Student: How does a binder grip an exposed patch of aromatic and aliphatic side chains when charged groups line its edges? The target is DNA polymerase III subunit chi, from a gammaproteobacterium.

Target sequence: MSEFTVTFLSVPINSDLDLVRLICLLTGELTRGKQNVHILTENQDMSTQIDDTMWVYPDHRFIPHSVANHSIPNCLVTISSNCKTIPKTDVLINLTSKILDERNSVASIYEIATREHIQLTAAREKFRAYQQQKIPIHHRHVDDWETSTLIQ

Starting minibinder: SKETKKEVDELVDEMENLINESEEVAKKKDKHFFRIVKKLKAALGRYLKLTAGMSDEEKKEEYEIAREDLRIQLAVLRQRLKELQ

Here is the predicted structure of the unmutated complex.
């Protein structure tokens, strides 16, 4: 199978609300392709914000998702803030400030670069960390993120 | 297919019923979840409006995806409701 991949998705987002909406849209695209997705968040508040929004957004989708373990059969999306117990995952969306140390269970990672200063700084640090480990990085810029295809 | 459309219609009905039940329980027990369920009720209404405007061909692919998504989402919502009780 293809090797481990990392994608940096750059978007002109300055708010937490828009970031959460972007994550819902990206997750919807990935699950339409039948990939399972783990959303790794910095803390429980971020996990709750994404969970709340994903129940109702995007408007034409009901994206099944869980903040618990994978006890619900065929649920493709999980959300957690615990980087030590990452399930076997097609795509991990990393919303933490550091790259994932143990990546054996993950086939690919999406990193998000926004225009918000703290998030942009963290993205740059993660980019450098991947480069130091000689991990190839794919980069995608999307300006109209609410209406454009987010994955290639 | 006609069978897939029938399954989706039945799942939508089941989702409406579960949302109404969840609203009643959450109103008494969990203000945060109550707000989410109210938003979900509105979201289901928007979903129904959007799908009613689709042609049969447009609905074909959406119904295949929706059948599985609704079935799983119902299970998730049932689990959340069970945890409140």
């Amino acid at each position: 199978m293809s090797e481990f991949t990392v994608t940096f998705l750059s978007v002109p987002i300055n708010s937490d609300l828009d970031l959460v909406r972007l994550i819902c849209l990206l997750t919807g695209e990935l699950t339409r392709g039948k990939q399972n997705v783990h959303i790794l968040t910095e803390n429980q508040d971020m996990s709750t914000q994404i969970d709340d929004t994903m129940w109702v957004y995007p408007d034409h989708r009901f994206i099944p998702h869980s903040v618990a373990n994978h006890s619900i059969p065929n649920c493709l999306v999980t959300i957690s803030s615990n980087c030590k117990t990452i399930p076997k995952t097609d795509v991990l969306i990393n919303l933490t400030s550091k790259i994932l140390d143990e990546r054996n269970s993950v086939a690919s990672i999406y990193e998000i670069a926004t225009r918000e200063h703290i998030q942009l700084t963290a993205a740059r640090e993660k980019f450098r960390a991947y480069q130091q480990q000689k991990i190839p990085i794919h980069h995608r810029h999307v300006d109209d993120w609410e209406t454009s295809t987010l994955i290639q | 297919s006609k069978e897939t459309k029938k399954e989706v219609d039945e799942l939508v009905d089941e989702m409406e019923n579960l949302i109404n039940e969840s609203e009643e329980v959450a109103k008494k027990k969990d203000k945060h979840f109550f707000r989410i369920v109210k938003k979900l009720k509105a979201a289901l209404g928007r979903y129904l409006k959007l799908t009613a405007g689709m042609s049969d061909e447009e609905k074909k692919e959406e119904y295949e995806i929706a059948r599985e998504d609704l079935r799983i989402q119902l299970a998730v919502l049932r689990q959340r409701l069970k945890e409140l009780q």

Tutor: It must bury the greasy surface without stranding the charges. The binder's second and third helices cover the target's Trp55, Phe62 and Pro64, near its Asp51, Asp52, Asp59 and Arg61. All structures and binding effects here are inferred by computation, not observed.

Student: The starting design is our current lead. What does L44F with Q73H do?

Tutor: The pair is expected to reduce affinity sharply. Binder Leu44 rests against target Phe62, while binder Gln73 touches target Trp55 and hydrogen-bonds to the Ile63 backbone. With rings at both positions, no reliable pose emerges, and neither swap can be singled out.

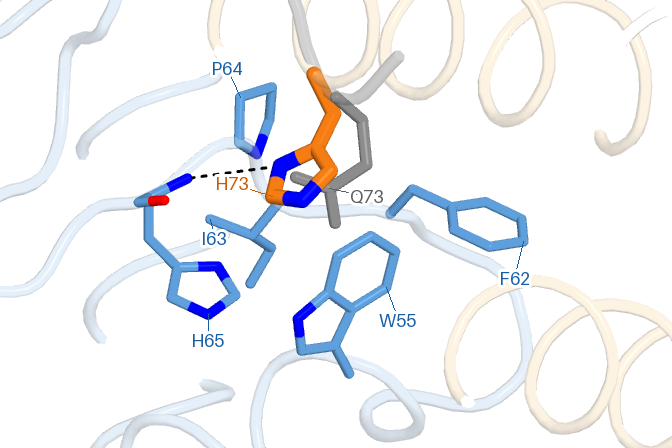
Q73H near target Trp55 and Ile63, with the old side chain gray, the new one orange and target residues blue. In every panel, a dashed line is a polar contact in that particular model; some don't hold up in repeat predictions, and the text doesn't count them.

Student: And D69V with V76D?

Tutor: The modelled interface deteriorates greatly. Binder Val69 reaches target Trp55, Pro64 and Ile72 but cannot keep aspartate's salt bridge to Arg61. Binder Asp76 gives up valine's packing on target Trp55 and Ile72, and the pose shifts. Charge and grease each seem misplaced.

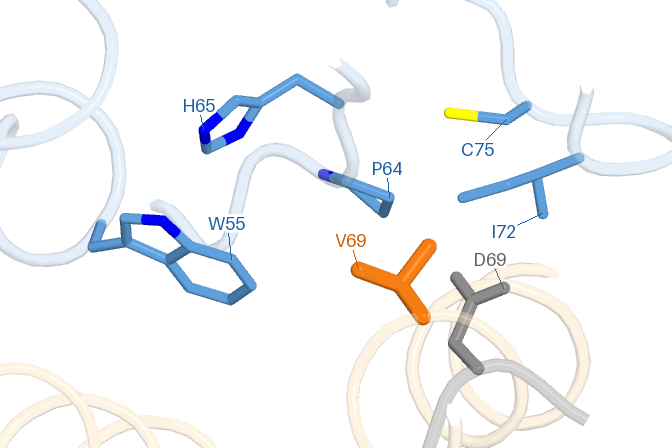
D69V with target Trp55, Pro64 and Ile72.

Student: What about I36L with A43V?

Tutor: That is computed to be highly unfavorable. Binder Leu36 only grazes target Trp55, where isoleucine packed, and position 43 moves from target Val56 to Trp55 and Phe62. The shifted binder loses its Leu40 contacts, suggesting that shape matters even among hydrophobic residues.

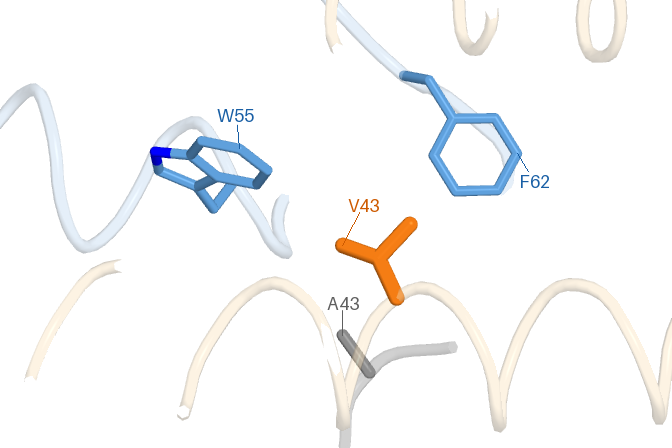
A43V with target Trp55 and Phe62.

Student: Suppose we make R46K and I72K.

Tutor: They are predicted to diminish binding. Binder Lys46 preserves the salt bridge to target Asp59, while binder Lys72 keeps target Pro64 and Asn74 but loses Cys75. Poorer packing may outweigh the polar contacts gained elsewhere.

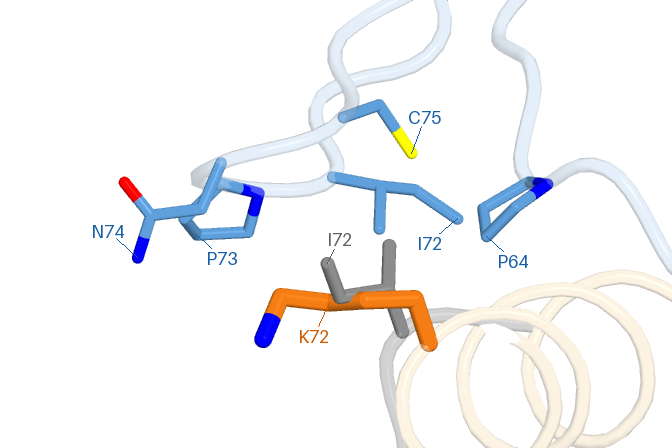
I72K with target Pro64, Asn74 and Cys75.

Student: How does H32K fare alone?

Tutor: It is predicted to be strongly deleterious. Binder His32 hydrogen-bonds to target Asp52, whereas lysine merely brushes Asp52 and Thr48. A nearby opposite charge doesn't guarantee a salt bridge.

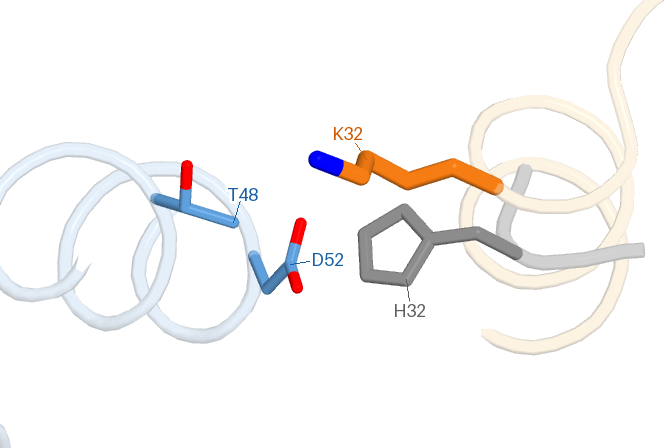
H32K with target Thr48 and Asp52.

Student: And H32K together with A43K?

Tutor: A large drop in affinity is expected. Binder Ala43 sits against target Val56 in the current lead, but this candidate has no dependable pose. Since H32K alone does poorly too, we learn little about Lys43.

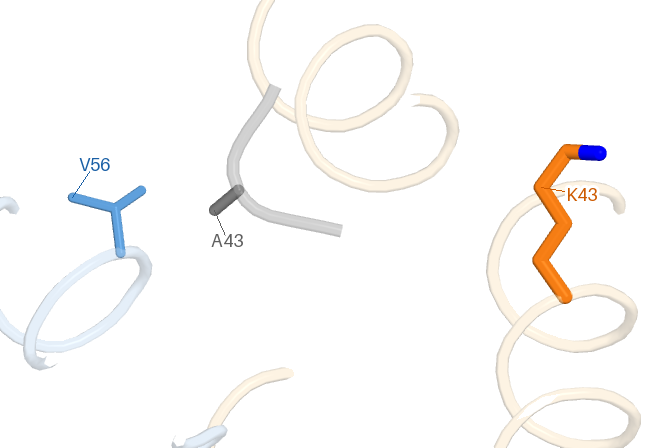
A43K beside target Val56.

Student: What happens with L44H?

Tutor: The swap is computed to be very unfavorable, leaving the pose uncertain. A polar ring probably suits the spot beside target Phe62 less well than the binder's leucine.

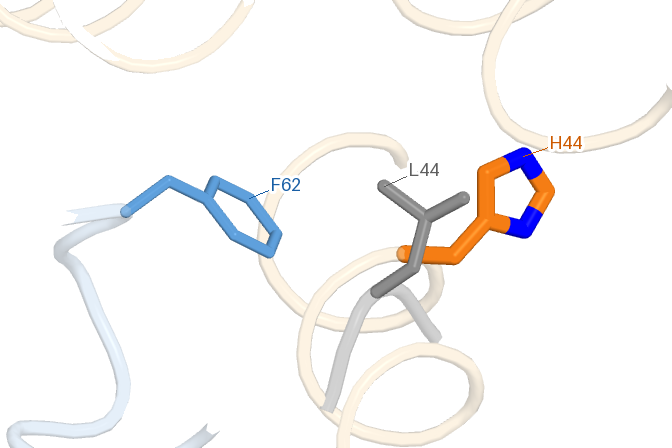
L44H beside target Phe62.

Student: How about I36Q with L70V?

Tutor: The modelled interface deteriorates. Binder Gln36 scarcely reaches target Trp55, and the shorter Val70 scarcely reaches target Phe62. Both aromatic rings lose close partners, which new contacts from binder Lys39 apparently cannot offset.

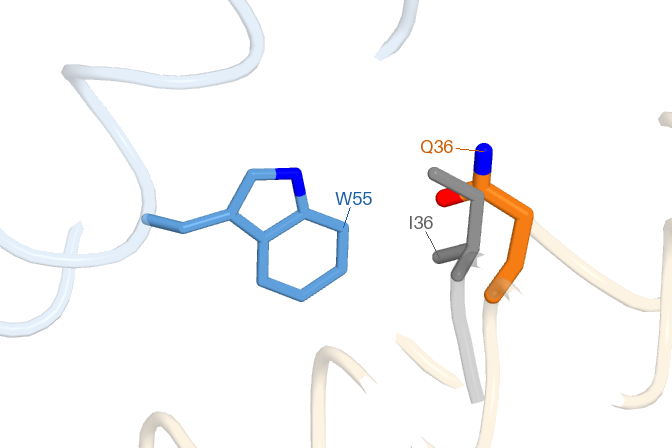
I36Q beside target Trp55.

Student: What does R80E do?

Tutor: It is expected to reduce affinity. Binder Arg80 pairs with target Asp51 and lies against Trp55. Glutamate, plausibly repelled by Asp51, does neither and only skims target His70 and Ile72 in a shifted pose.

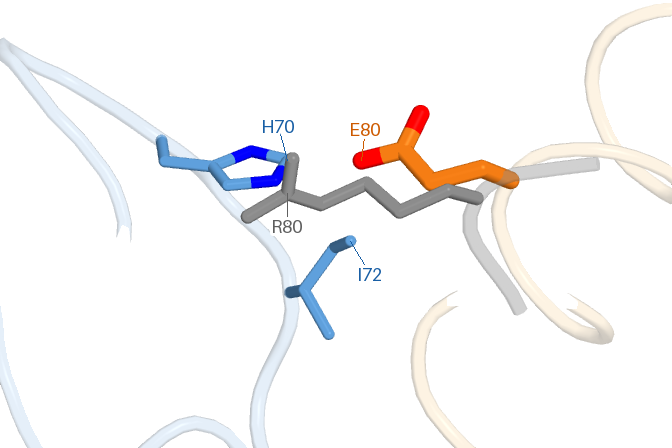
R80E with target His70 and Ile72.

Student: And K39V with E62Y?

Tutor: Together they are predicted to diminish binding greatly. Yet binder Val39 packs on target Val56, which lysine only grazed, and binder Tyr62 hydrogen-bonds to the target's His60 backbone, where glutamate had no stable partner. These contacts don't explain the loss.

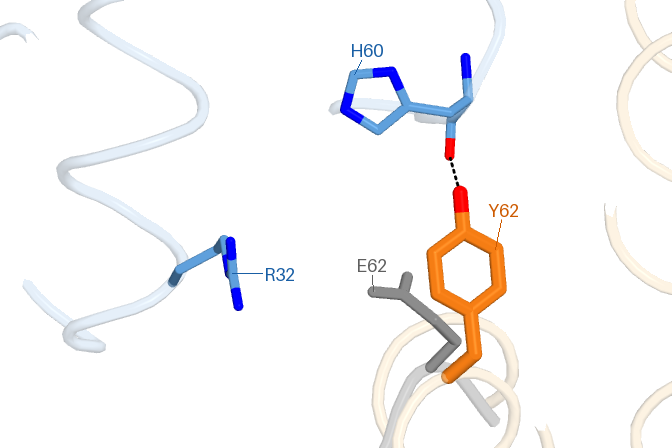
E62Y with target Arg32 and His60.

Student: What of H32K with V76I?

Tutor: That candidate is predicted to be severely deleterious. No trustworthy pose remains to show whether binder Ile76 keeps valine's contacts with target Trp55 and Ile72. H32K could account for the result by itself.

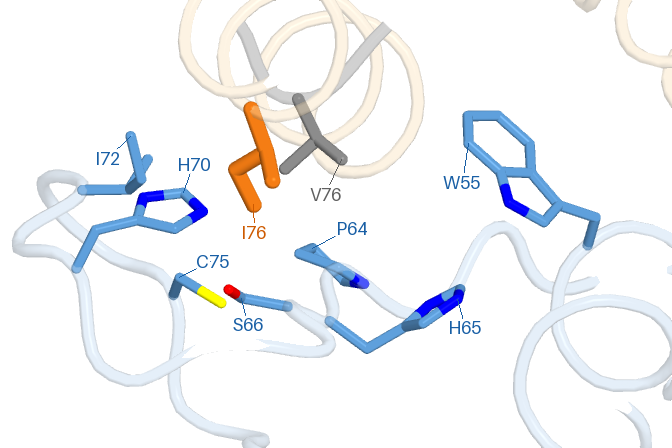
V76I with target Trp55 and Ile72.

Student: How does D69I do?

Tutor: It is expected to reduce affinity drastically, and the binding pose becomes unclear. Isoleucine cannot replace the binder aspartate's salt bridge to target Arg61, and this time no second swap shares the blame.

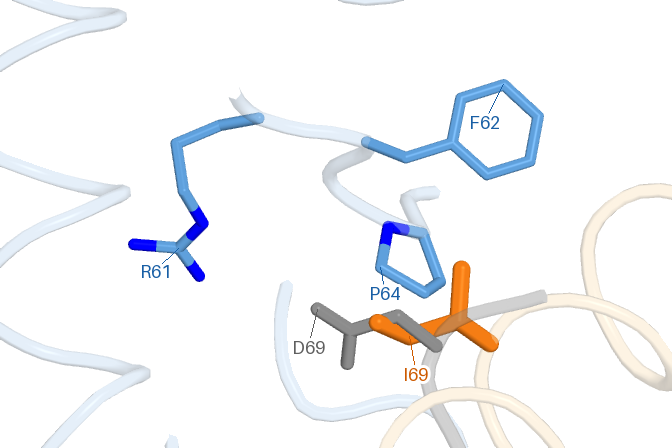
D69I with target Arg61, Phe62 and Pro64.

Student: What about F33M with L40I?

Tutor: The modelled interface improves, making this the current lead. Binder position 33 has no lasting target contact either way. Binder Ile40 keeps target Trp55 but releases Phe62, which binder Gln73 now touches. Subtle repacking may help, though neither swap can take sole credit.

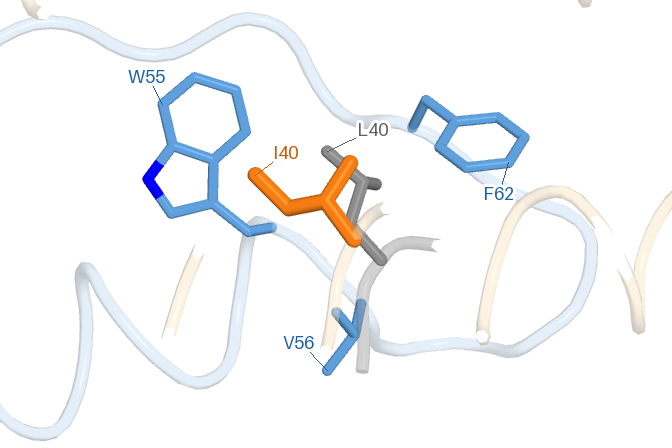
L40I with target Trp55, Val56 and Phe62.

Student: And D69W on that design?

Tutor: It is computed to be strongly unfavorable. Tryptophan spreads over target Trp55, Phe62, Ile63 and Pro64, but the bridge to Arg61 disappears. Binder Leu70 and Gln73 lose contacts too, including Gln73's backbone hydrogen bond. Added bulk seems a poor trade for these interactions.

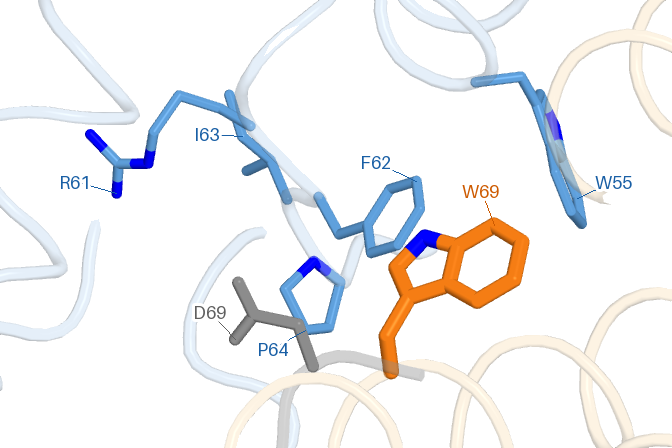
D69W with target Trp55, Arg61, Phe62 and Pro64.

Student: What comes of K39E with L44M?

Tutor: They are predicted to be neutral, so we keep the current lead. Binder position 39 still only grazes target Val56, and binder Met44 meets target Phe62 as leucine does. A flexible hydrophobic chain apparently fits where the rings may not.

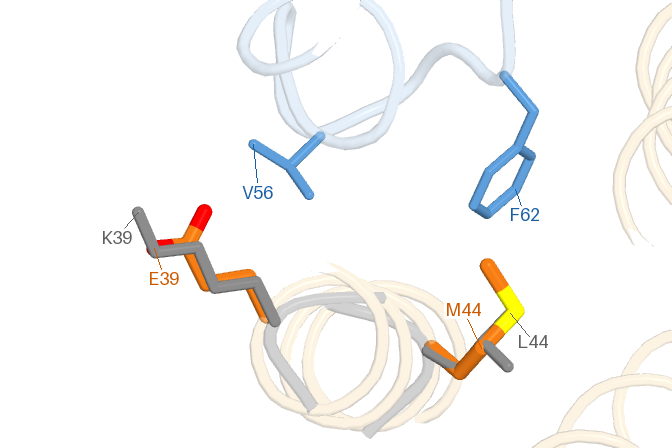
L44M and K39E with target Val56 and Phe62.

Student: How about I40A?

Tutor: That is predicted to diminish binding substantially. Alanine still touches target Trp55, but binder His32 and Ile36 lose target Asp52, and binder Ala43 loses Val56. A larger side chain probably helps seat this helix.

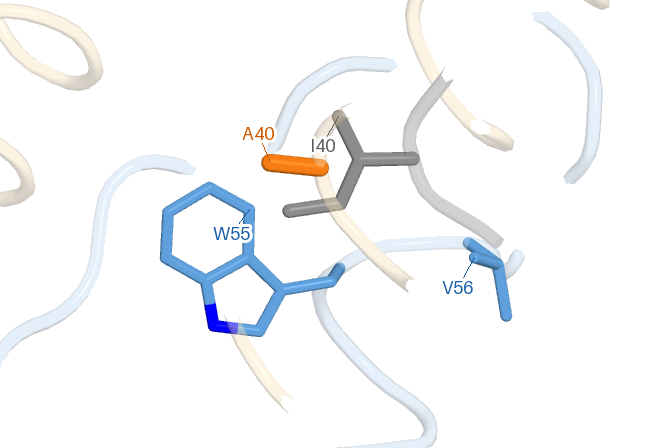
I40A with target Trp55 and Val56.

Student: And K29L with H32K?

Tutor: This pair is expected to enhance affinity and becomes the current lead. Binder Lys32 now forms a salt bridge with target Asp52, and binder Glu62 gains one with target Arg32, although binder Gln73 loses its backbone hydrogen bond. Position 29 has no steady target contact before or after. Leu29, or the inherited Met33 and Ile40, may position the lysine better than before.

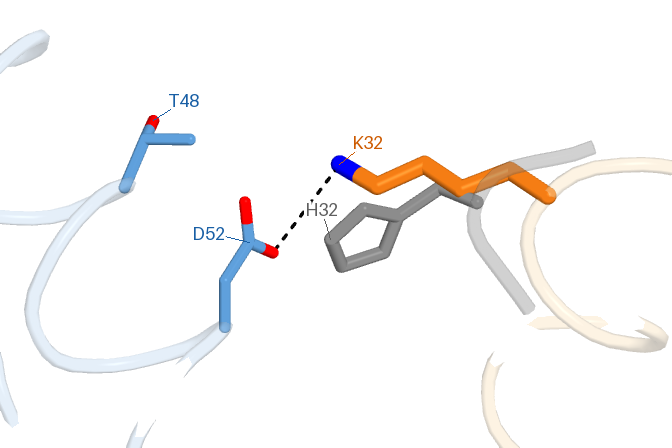
H32K with target Thr48 and Asp52.

Student: What does I40F with A75S do?

Tutor: Predicted binding is about unchanged, and the current lead stands. Binder Phe40 adds target Phe62 to its Trp55 contact, but binder Arg80 leaves Trp55, perhaps cancelling the gain. Binder Ser75, like alanine, hardly touches target Ile72.

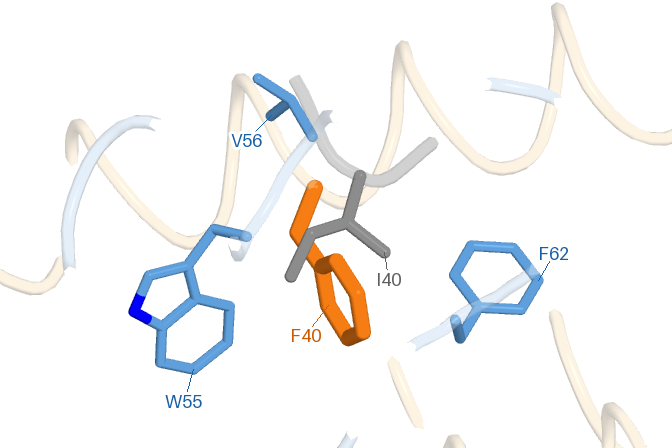
I40F with target Trp55, Val56 and Phe62.

Student: And A43K on the current lead?

Tutor: It is predicted to boost binding, and we carry it forward. Alanine contacts only target Val56. Lysine lies along target Val56, Asp59 and Phe62 and hydrogen-bonds to the backbone of Val56, Pro58 and Arg61. Its hydrocarbon stem can pack while its amino group satisfies the loop's carbonyls, which likely explains the gain. Binder Gln73 also regains its bond to target Ile63.

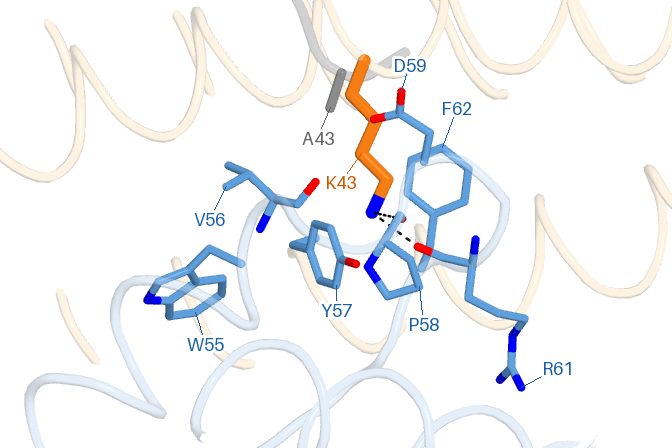
A43K with target Val56, Pro58, Asp59, Arg61 and Phe62.

Student: Which design is best overall?

Tutor: This last one, carrying K29L, H32K, F33M, L40I and A43K. Its modelled interface is confident and greatly improved over the start.

Final sequence: SKETKKEVDELVDEMENLINESEEVAKKLDKKMFRIVKKIKAKLGRYLKLTAGMSDEEKKEEYEIAREDLRIQLAVLRQRLKELQ

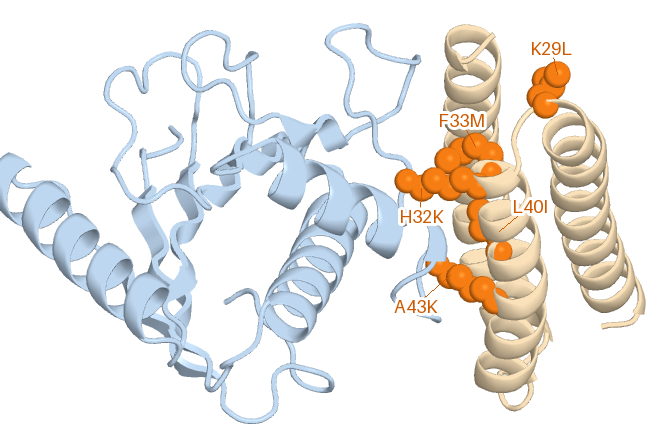
The final complex, with the target pale blue, the binder pale orange and the changed side chains as orange spheres.

Student: So what does this target want from a binder?

Tutor: The predictions favor a fitted hydrophobic center. Binder Ile36, Ile40, Val76 and Leu77 cover target Trp55, binder Tyr47 and Leu70 cover target Phe62, and binder Ile72 meets target Pro64 and Cys75. Binder position 40 appears to need more bulk than alanine, and position 44 tolerates leucine or methionine.

Around that center, they favor polar partners: binder Asp69 for target Arg61, Arg80 for target Asp51, Arg46 for target Asp59, and Lys43 and Gln73 for the target's backbone. Binder Lys32 pairs with target Asp52, but only in designs that also carry Leu29, Met33 and Ile40.

They argue against hydrophobic residues at binder position 69, glutamate at 80 and histidine at 44 and, less certainly, against polar replacements at 36, 72 and 76. Extra contacts are not expected to help when they cost the interactions that hold the helices in place.